Researcher: The target is a DUF302 domain-containing protein from Actinomycetes: MNLRTRHLQVFGVIDHAAAARTAGLTMLFETVIVFGNPAVGTALMLADPRIGYDLPMRMLVRALPTGGSEIVYRDPMTLASEYDLADVVPVLEKLSSLLLDIADGIR

The starting binder is a nanobody: QVKLEESGGGSVQAGGSLRLSCAASGHISSTYIMGWFRQVPGKEREGVARIYTGSGYTWYADSVRDRFTISQDNAKNTVYLQMNSLKLEDTAIYYCTLYPIYGGYVDLHHRVWGQGTQVTVSS

This is the structural model for those sequences.
Amino acid sequence: MNLRTRHLQVFGVIDHAAAARTAGLTMLFETVIVFGNPAVGTALMLADPRIGYDLPMRMLVRALPTGGSEIVYRDPMTLASEYDLADVVPVLEKLSSLLLDIADGIR
Amino acid sequence: QVKLEESGGGSVQAGGSLRLSCAASGHISSTYIMGWFRQVPGKEREGVARIYTGSGYTWYADSVRDRFTISQDNAKNTVYLQMNSLKLEDTAIYYCTLYPIYGGYVDLHHRVWGQGTQVTVSS
């Protein structure tokens, strides 16, 4: 994953299948990657501080029962309907494009 | 079960223009991302242009910026790629793609590819 070449910091990895195993349960691979760029996050939080609840960005990667994997992430443009982000819409648009590039590259 | 129908490919001399079309049909999410990748045989596909149908935001690869324009007709679930000032290196198979957005989430498993259309640029 090329998050560092895009100036993105990995804040954490949540391995749900490993957590299930510590509880004596079994599930297919499912992992959440938590990452962001502090400069981008700060710009959004200066526009509406409440958005810090929904930051940093997250991407879900999971195994499919049929084989292969699924990559899912929340489109940042949906945040424009939940927070007062009118002055930073271009930031959200660039973030949307960046997330798609990262998701396509993970394969 | 989304289907993509592409058209507009063909042969043109360098400096010429072509316009690609891609129409989506079937059970389509209310918002989605559409665009084109291209592939020269033996090489990896590369992204060319995308449009985010909800916001109207467009993205272009650096190699085509200022020469290609992507646009949409939401009433027809169709996007167009106007390719101007074509170069020999633009020769490739162009694939339309659609990424559905469900409940605000982009899901790459449900990404749809068109059959591809050949664009050939000659000197």
């Amino acid at each position: 994953m090329n998050l560092r070449t895009r100036h993105l910091q990995v804040f954490g990895v949540i391995d749900h299948a490993a957590a299930a195993r510590t509880a004596g349960l079994t599930m297919l691979f499912e992992t959440v990657i938590v990452f962001g760029n502090p400069a981008v996050g700060t710009a959004l939080m200066l526009a509406d501080p409440r958005i810090g609840y929904d930051l940093p960005m997250r991407m879900l990667v999971r195994a499919l029962p049929t084989g292969g994997s699924e990559i899912v992430y929340r489109d940042p443009m949906t945040l424009a309907s939940e927070y007062d982000l009118a002055d930073v819409v271009p930031v959200l648009e660039k973030l949307s494009s960046l997330l798609l590039d990262i998701a396509d590259g993970i394969r | 079960q989304v289907k993509l129908e592409e058209s507009g490919g063909g042969s043109v001399q360098a400096g010429g223009s072509l316009r690609l079309s891609c129409a989506a049909s079937g059970h389509i999410s209310s918002t989605y991302i559409m665009g084109w990748f291209r592939q020269v045989p033996g090489k990896e596909r590369e992204g060319v242009a995308r449009i985010y149908t909800g916001s109207g935001y467009t993205w272009y690869a650096d190699s085509v910026r200022d020469r290609f324009t992507i646009s949409q007709d939401n009433a027809k679930n169709t996007v167009y790629l106007q390719m101007n000032s074509l170069k020999l290196e633009d020769t490739a198979i162009y694939y339309c793609t659609l990424y559905p957005i469900y409940g605000g989430y982009v899901d790459l498993h449900h990404r749809v590819w068109g059959q591809g259309t050949q664009v050939t640029v000659s000197s």

How does it sit on the target?

Modeller: All structures and effects here are computed, by comparing predicted interfaces, rather than measured. Numbering is sequential along each chain, with no antibody scheme.

CDR3 runs along a target strand: the backbones of binder Gly104, Val106 and Leu108 hydrogen-bond to those of target Asp75, Tyr73 and Ile71. On the neighbouring helix, binder Ile33, Arg50 and Tyr99 surround target Leu100, while binder Tyr52, Tyr57 and Trp59 meet target Ser96, Glu93 and Ser97. Salt bridges join binder Arg50 to target Asp101 and binder Arg111 to target Asp104. This design is the reference until another scores above it.

Researcher: What does the first step, Ser55→Phe + Tyr57→Asn + Trp59→Asn + Tyr99→Phe, do?

Modeller: It scores below the reference. In CDR2, Phe55 rests against target Met77, and the asparagines keep the partners of the rings they replace, though with smaller side chains. In CDR3, Phe99 lacks the hydroxyl to hydrogen-bond with target Asp104. Losing either the rings or that bond could be responsible.

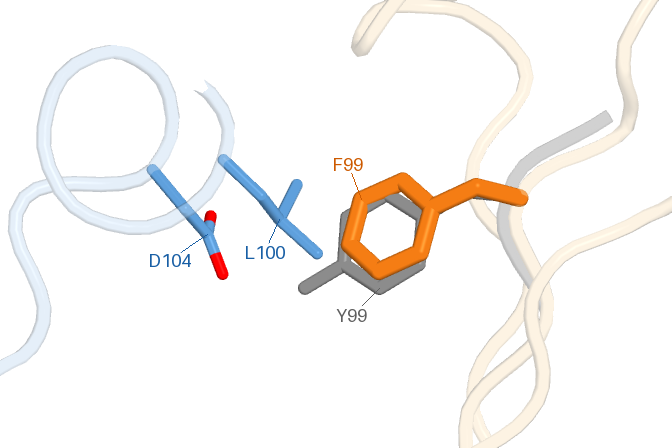
Tyr99→Phe, with the old side chain in gray, the new one in orange, and target Leu100 and Asp104 in blue. Each close-up shows one of several predicted models, with close polar atoms joined by dashes; some don't hold up in repeat predictions, and the text doesn't count them.

Researcher: And Asp107→Tyr, in CDR3?

Modeller: That substitution is predicted to be beneficial and enters the reference. The aspartate sits close to target Glu70, pairing two negative charges. Tyrosine keeps that contact without the charge and also reaches target Val72, so it probably both relieves repulsion and buries nonpolar surface.

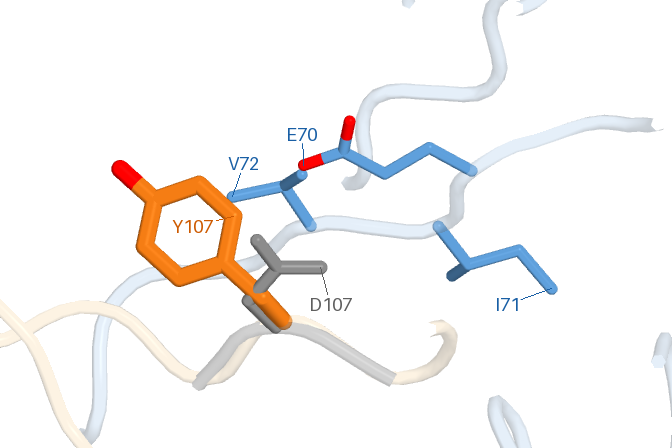
Asp107→Tyr beside target Glu70, Ile71 and Val72.

Researcher: What about Ile33→Val + Ser55→Thr + Tyr57→His + Tyr107→Phe?

Modeller: This design is predicted to bind far worse. His57 hydrogen-bonds to target Glu93, but the shorter Val33 in CDR1 no longer reaches target Leu100, and Thr55 has no lasting partner. Phe107 keeps target Val72 while losing Glu70, and binder Tyr52 loses a hydrogen bond to the backbone of target Ser96. No single substitution can be blamed.

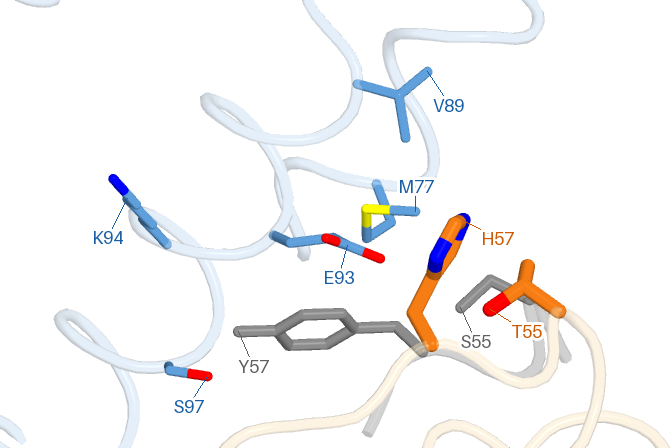
Tyr57→His and Ser55→Thr near target Met77, Val89, Glu93, Lys94 and Ser97.

Researcher: How does Tyr57→Leu + Arg111→Ser fare?

Modeller: The pair is predicted to destabilize the complex. Leu57 touches target Met77 instead of Glu93. In CDR3, Ser111 hydrogen-bonds to target Arg107, removing a like-charge pairing, but the salt bridge to target Asp104 disappears. The old contacts seem to be worth more.

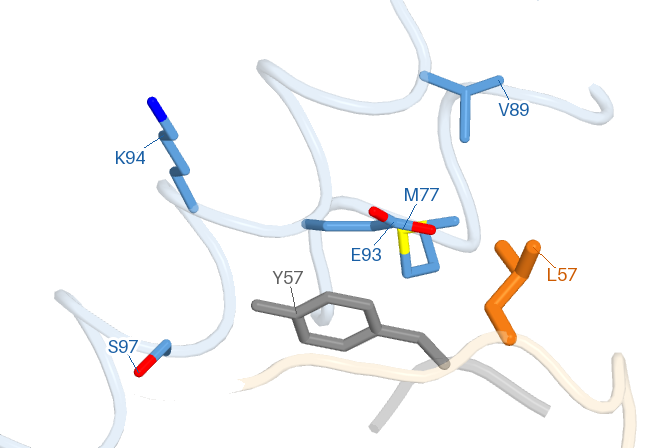
Tyr57→Leu with target Met77, Val89, Glu93, Lys94 and Ser97.

Researcher: And Tyr57→Gln + Tyr99→Glu + Val106→Ile + Leu108→Tyr?

Modeller: That scores far below the reference. The strand pairing survives, and Tyr108 adds a hydrogen bond to target Asp104. However, Gln57 only grazes the target, Glu99 loses target Asp104 and hardly reaches Leu100, and binder Ile33 also leaves that leucine. Uncovering it while bringing an acid toward an acidic helix plausibly hurts.

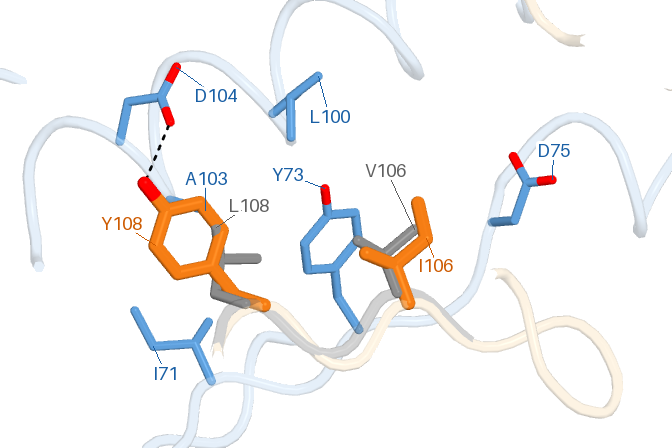
Leu108→Tyr and Val106→Ile among target Ile71, Tyr73, Asp75, Leu100, Ala103 and Asp104.

Researcher: What happens with Val106→Tyr + His109→Tyr?

Modeller: The prediction is strongly deleterious. Both CDR3 positions keep their partners, and Tyr106 adds target Leu100, while binder Leu108 loses target Tyr73. These contacts do not explain so large a drop.

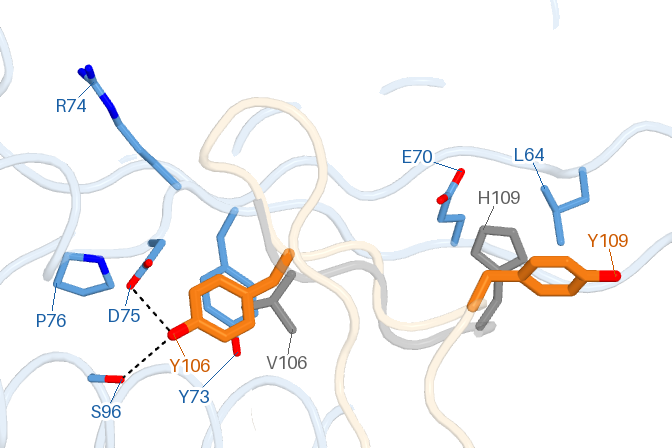
Val106→Tyr and His109→Tyr with target Leu64, Glu70, Tyr73, Arg74, Asp75, Pro76 and Ser96.

Researcher: And Arg50→Tyr + Tyr99→Phe + Ile101→His + Tyr107→Leu?

Modeller: Predicted binding is far worse. The binder's placement is too uncertain to read new contacts. Chemically, the step removes the charge that pairs with target Asp101 and the hydroxyl available to target Asp104, but the cause remains open.

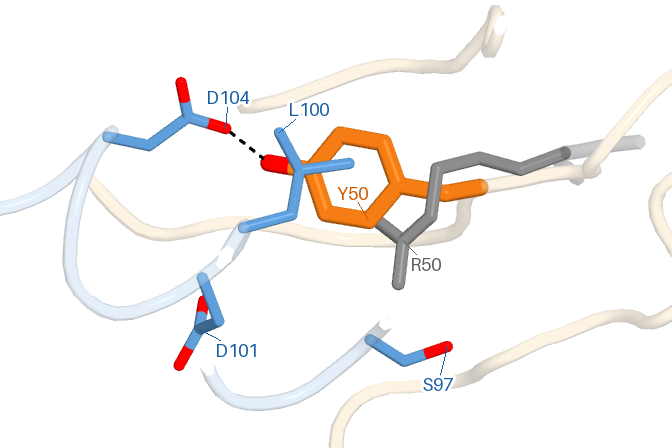
Arg50→Tyr with target Ser97, Leu100, Asp101 and Asp104.

Researcher: What about Ile28→Thr + Thr53→Asn + Val106→Phe + His109→Ala?

Modeller: Together they are predicted to be neutral, so the reference stays. Binder positions 28 and 53 have no consistent target contact before or after. Phe106 keeps the backbone bond to target Tyr73, and Ala109 keeps target Glu70 but loses Leu64. New framework contacts with target Ile106 and Arg107 may offset losses such as binder Tyr52 leaving target Ser96.

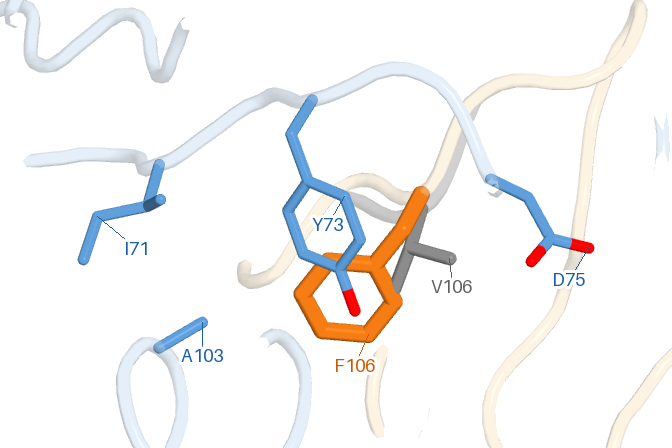
Val106→Phe near target Ile71, Tyr73, Asp75 and Ala103.

Researcher: How does Tyr52→Arg + Leu108→Met compare?

Modeller: It is predicted to stabilize the complex and becomes the reference. Where the tyrosine meets only target Ser96, Arg52 hydrogen-bonds to that serine, lies against target Met77 and forms a salt bridge with target Asp75. Flexible Met108 keeps the backbone pairing and exchanges target Tyr73 for Leu100. Charge matching, a closer fit between strand and helix, or both could account for the gain.

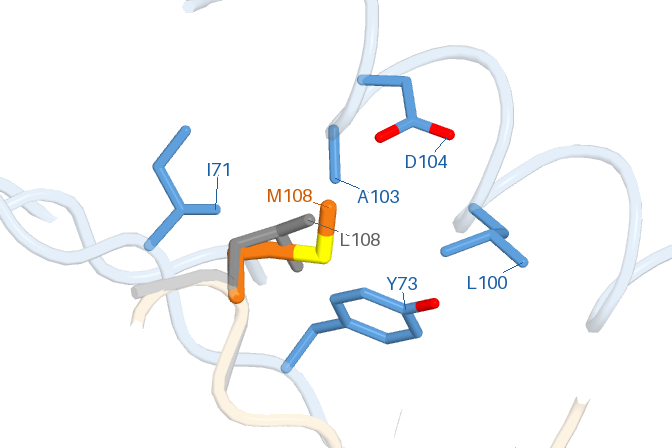
Leu108→Met among target Ile71, Tyr73, Leu100, Ala103 and Asp104.

Researcher: And Val106→Phe + His109→Ser?

Modeller: That scores about level with the reference and is not kept. Phe106 adds contact with target Asp75, while Ser109 gives up target Leu64 and hydrogen-bonds to target Glu70. The changes may cancel, or each may matter little.

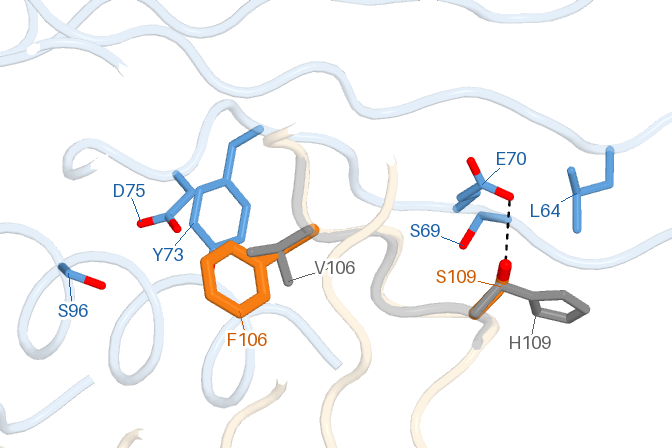
Val106→Phe and His109→Ser with target Leu64, Ser69, Glu70, Tyr73, Asp75 and Ser96.

Researcher: What about Arg50→Leu + Tyr102→Glu + Val106→Phe + His109→Ser?

Modeller: This design is predicted to bind better, and all four substitutions are carried forward. Since the latter two are neutral as a pair, the gain probably needs Leu50 or Glu102. Binder position 102 makes no lasting contact with either side chain. Leu50 gives up the arginine's contacts with target Ser97, Leu100 and Asp101 and meets Ile106 in the target's tail. Binder Phe37 and Trp59 also gather around that isoleucine, and binder Gly47 pairs with its backbone. This nonpolar cluster may outweigh the lost salt bridge.

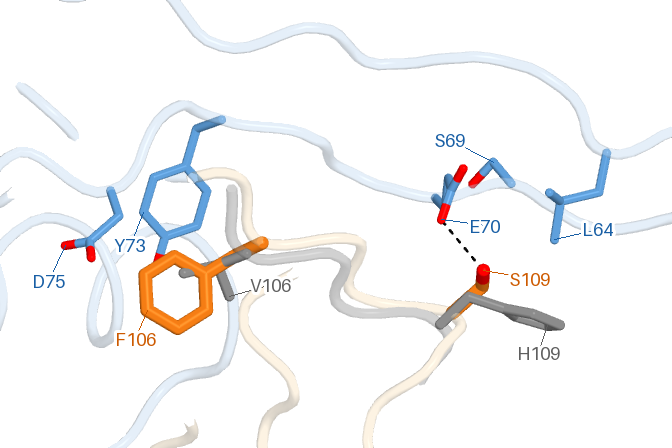
Val106→Phe and His109→Ser beside target Leu64, Ser69, Glu70, Tyr73 and Asp75.

Researcher: What does Ile101→Phe do in CDR3?

Modeller: It is predicted to be strongly deleterious. The ring keeps the isoleucine's contact with target Asp75 and adds Tyr73. Yet binder Phe106, Met108 and Ser109 lose their packing against target Asp75, Leu100 and Glu70, respectively, suggesting that the extra bulk unsettles the loop.

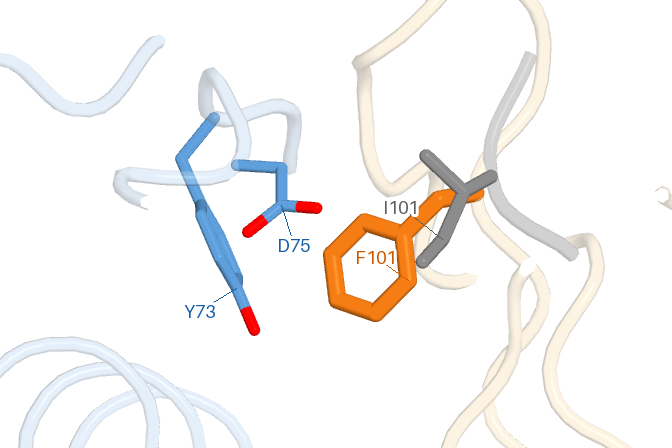
Ile101→Phe beside target Tyr73 and Asp75.

Researcher: And Leu50→Arg + Phe106→Ile + Tyr107→Asp + Met108→Ile?

Modeller: The combination scores below the reference. Arg50 regains its helix contacts, but the cluster around target Ile106 dissolves. Asp107 again puts a negative charge by target Glu70, and branched Ile108 misses target Leu100 and Asp104. Any of these could contribute.

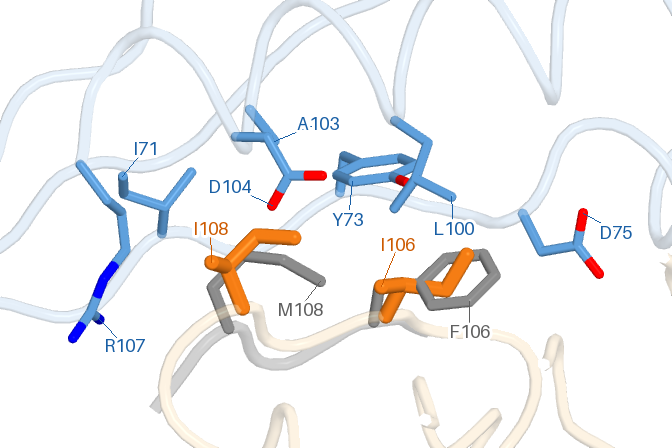
Met108→Ile and Phe106→Ile with target Ile71, Tyr73, Asp75, Leu100, Ala103, Asp104 and Arg107.

Researcher: How about Tyr99→Arg + Met108→Phe?

Modeller: They are predicted to destabilize the complex greatly. Arg99 forms a salt bridge with target Asp104 in place of the tyrosine's packing and hydrogen bond. Phe108 loses target Leu100 and Asp104, and binder Phe37, Gly47 and Leu50 release target Ile106. The rigid ring may fit poorly, though its effect is not isolated.

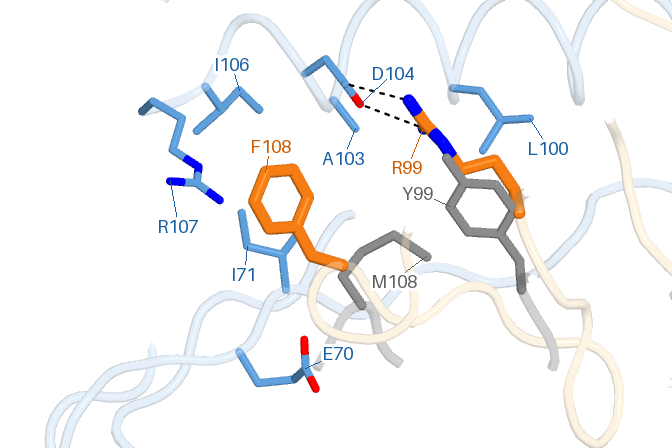
Met108→Phe and Tyr99→Arg near target Glu70, Ile71, Leu100, Ala103, Asp104, Ile106 and Arg107.

Researcher: And Tyr107→Trp?

Modeller: It is predicted to bind worse. Both rings lie on target Val72, and binder Tyr105 now touches that valine too, so the contacts offer no clear reason.

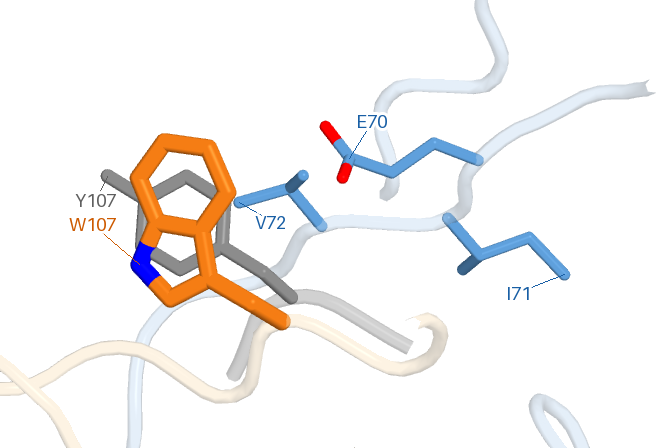
Tyr107→Trp beside target Glu70, Ile71 and Val72.

Researcher: What about Met108→Trp?

Modeller: That step scores far below the reference. Tryptophan keeps target Ile71 and adds hydrogen bonds to target Glu70 and Asp104, but loses methionine's packing against the helix. Binder Gly47, Leu50 and Trp59 also lose target Ile106. The indole is probably too large for this space.

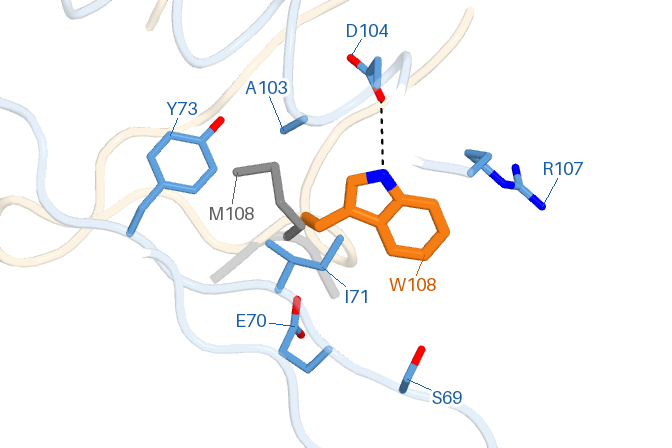
Met108→Trp among target Ser69, Glu70, Ile71, Tyr73, Ala103, Asp104 and Arg107.

Researcher: Which design is best overall?

Modeller: The one carrying Arg50→Leu + Tyr52→Arg + Tyr102→Glu + Val106→Phe + Asp107→Tyr + Leu108→Met + His109→Ser. It scores far above the start, with a confidently predicted interface. Its sequence is: QVKLEESGGGSVQAGGSLRLSCAASGHISSTYIMGWFRQVPGKEREGVALIRTGSGYTWYADSVRDRFTISQDNAKNTVYLQMNSLKLEDTAIYYCTLYPIEGGYFYMSHRVWGQGTQVTVSS

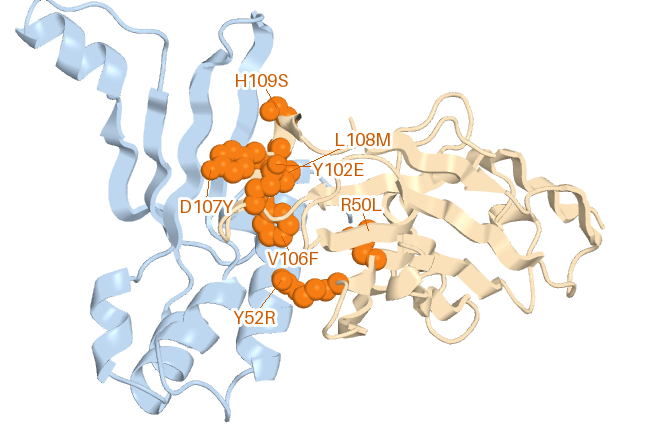
The final complex, with the target pale blue, the binder pale orange and side chains that differ from the start as orange spheres.

Researcher: So what does this target want from a binder?

Modeller: The predictions favor a CDR3 that pairs with the target strand through the backbones of binder positions 104, 106 and 108. Along it, they favor tyrosine at 107 over target Val72 and a flexible nonpolar side chain, such as methionine, at 108. Binder positions 106 and 109 accept phenylalanine paired with a small residue, but not two tyrosines.

Against the helix, the favored design keeps Ile33 and Tyr99 on target Leu100, Tyr57 on target Glu93, and Tyr99 and Arg111 bonded to target Asp104. It adds Arg52 between target Asp75 and Glu93, and Leu50 against target Ile106, although both gains come with other substitutions.

The predictions argue against an acid or tryptophan at binder position 107, phenylalanine at 101 and large rings at 108. Every step replacing binder Tyr57 or Tyr99 also scores lower, always alongside other changes, so keeping both is the cautious choice.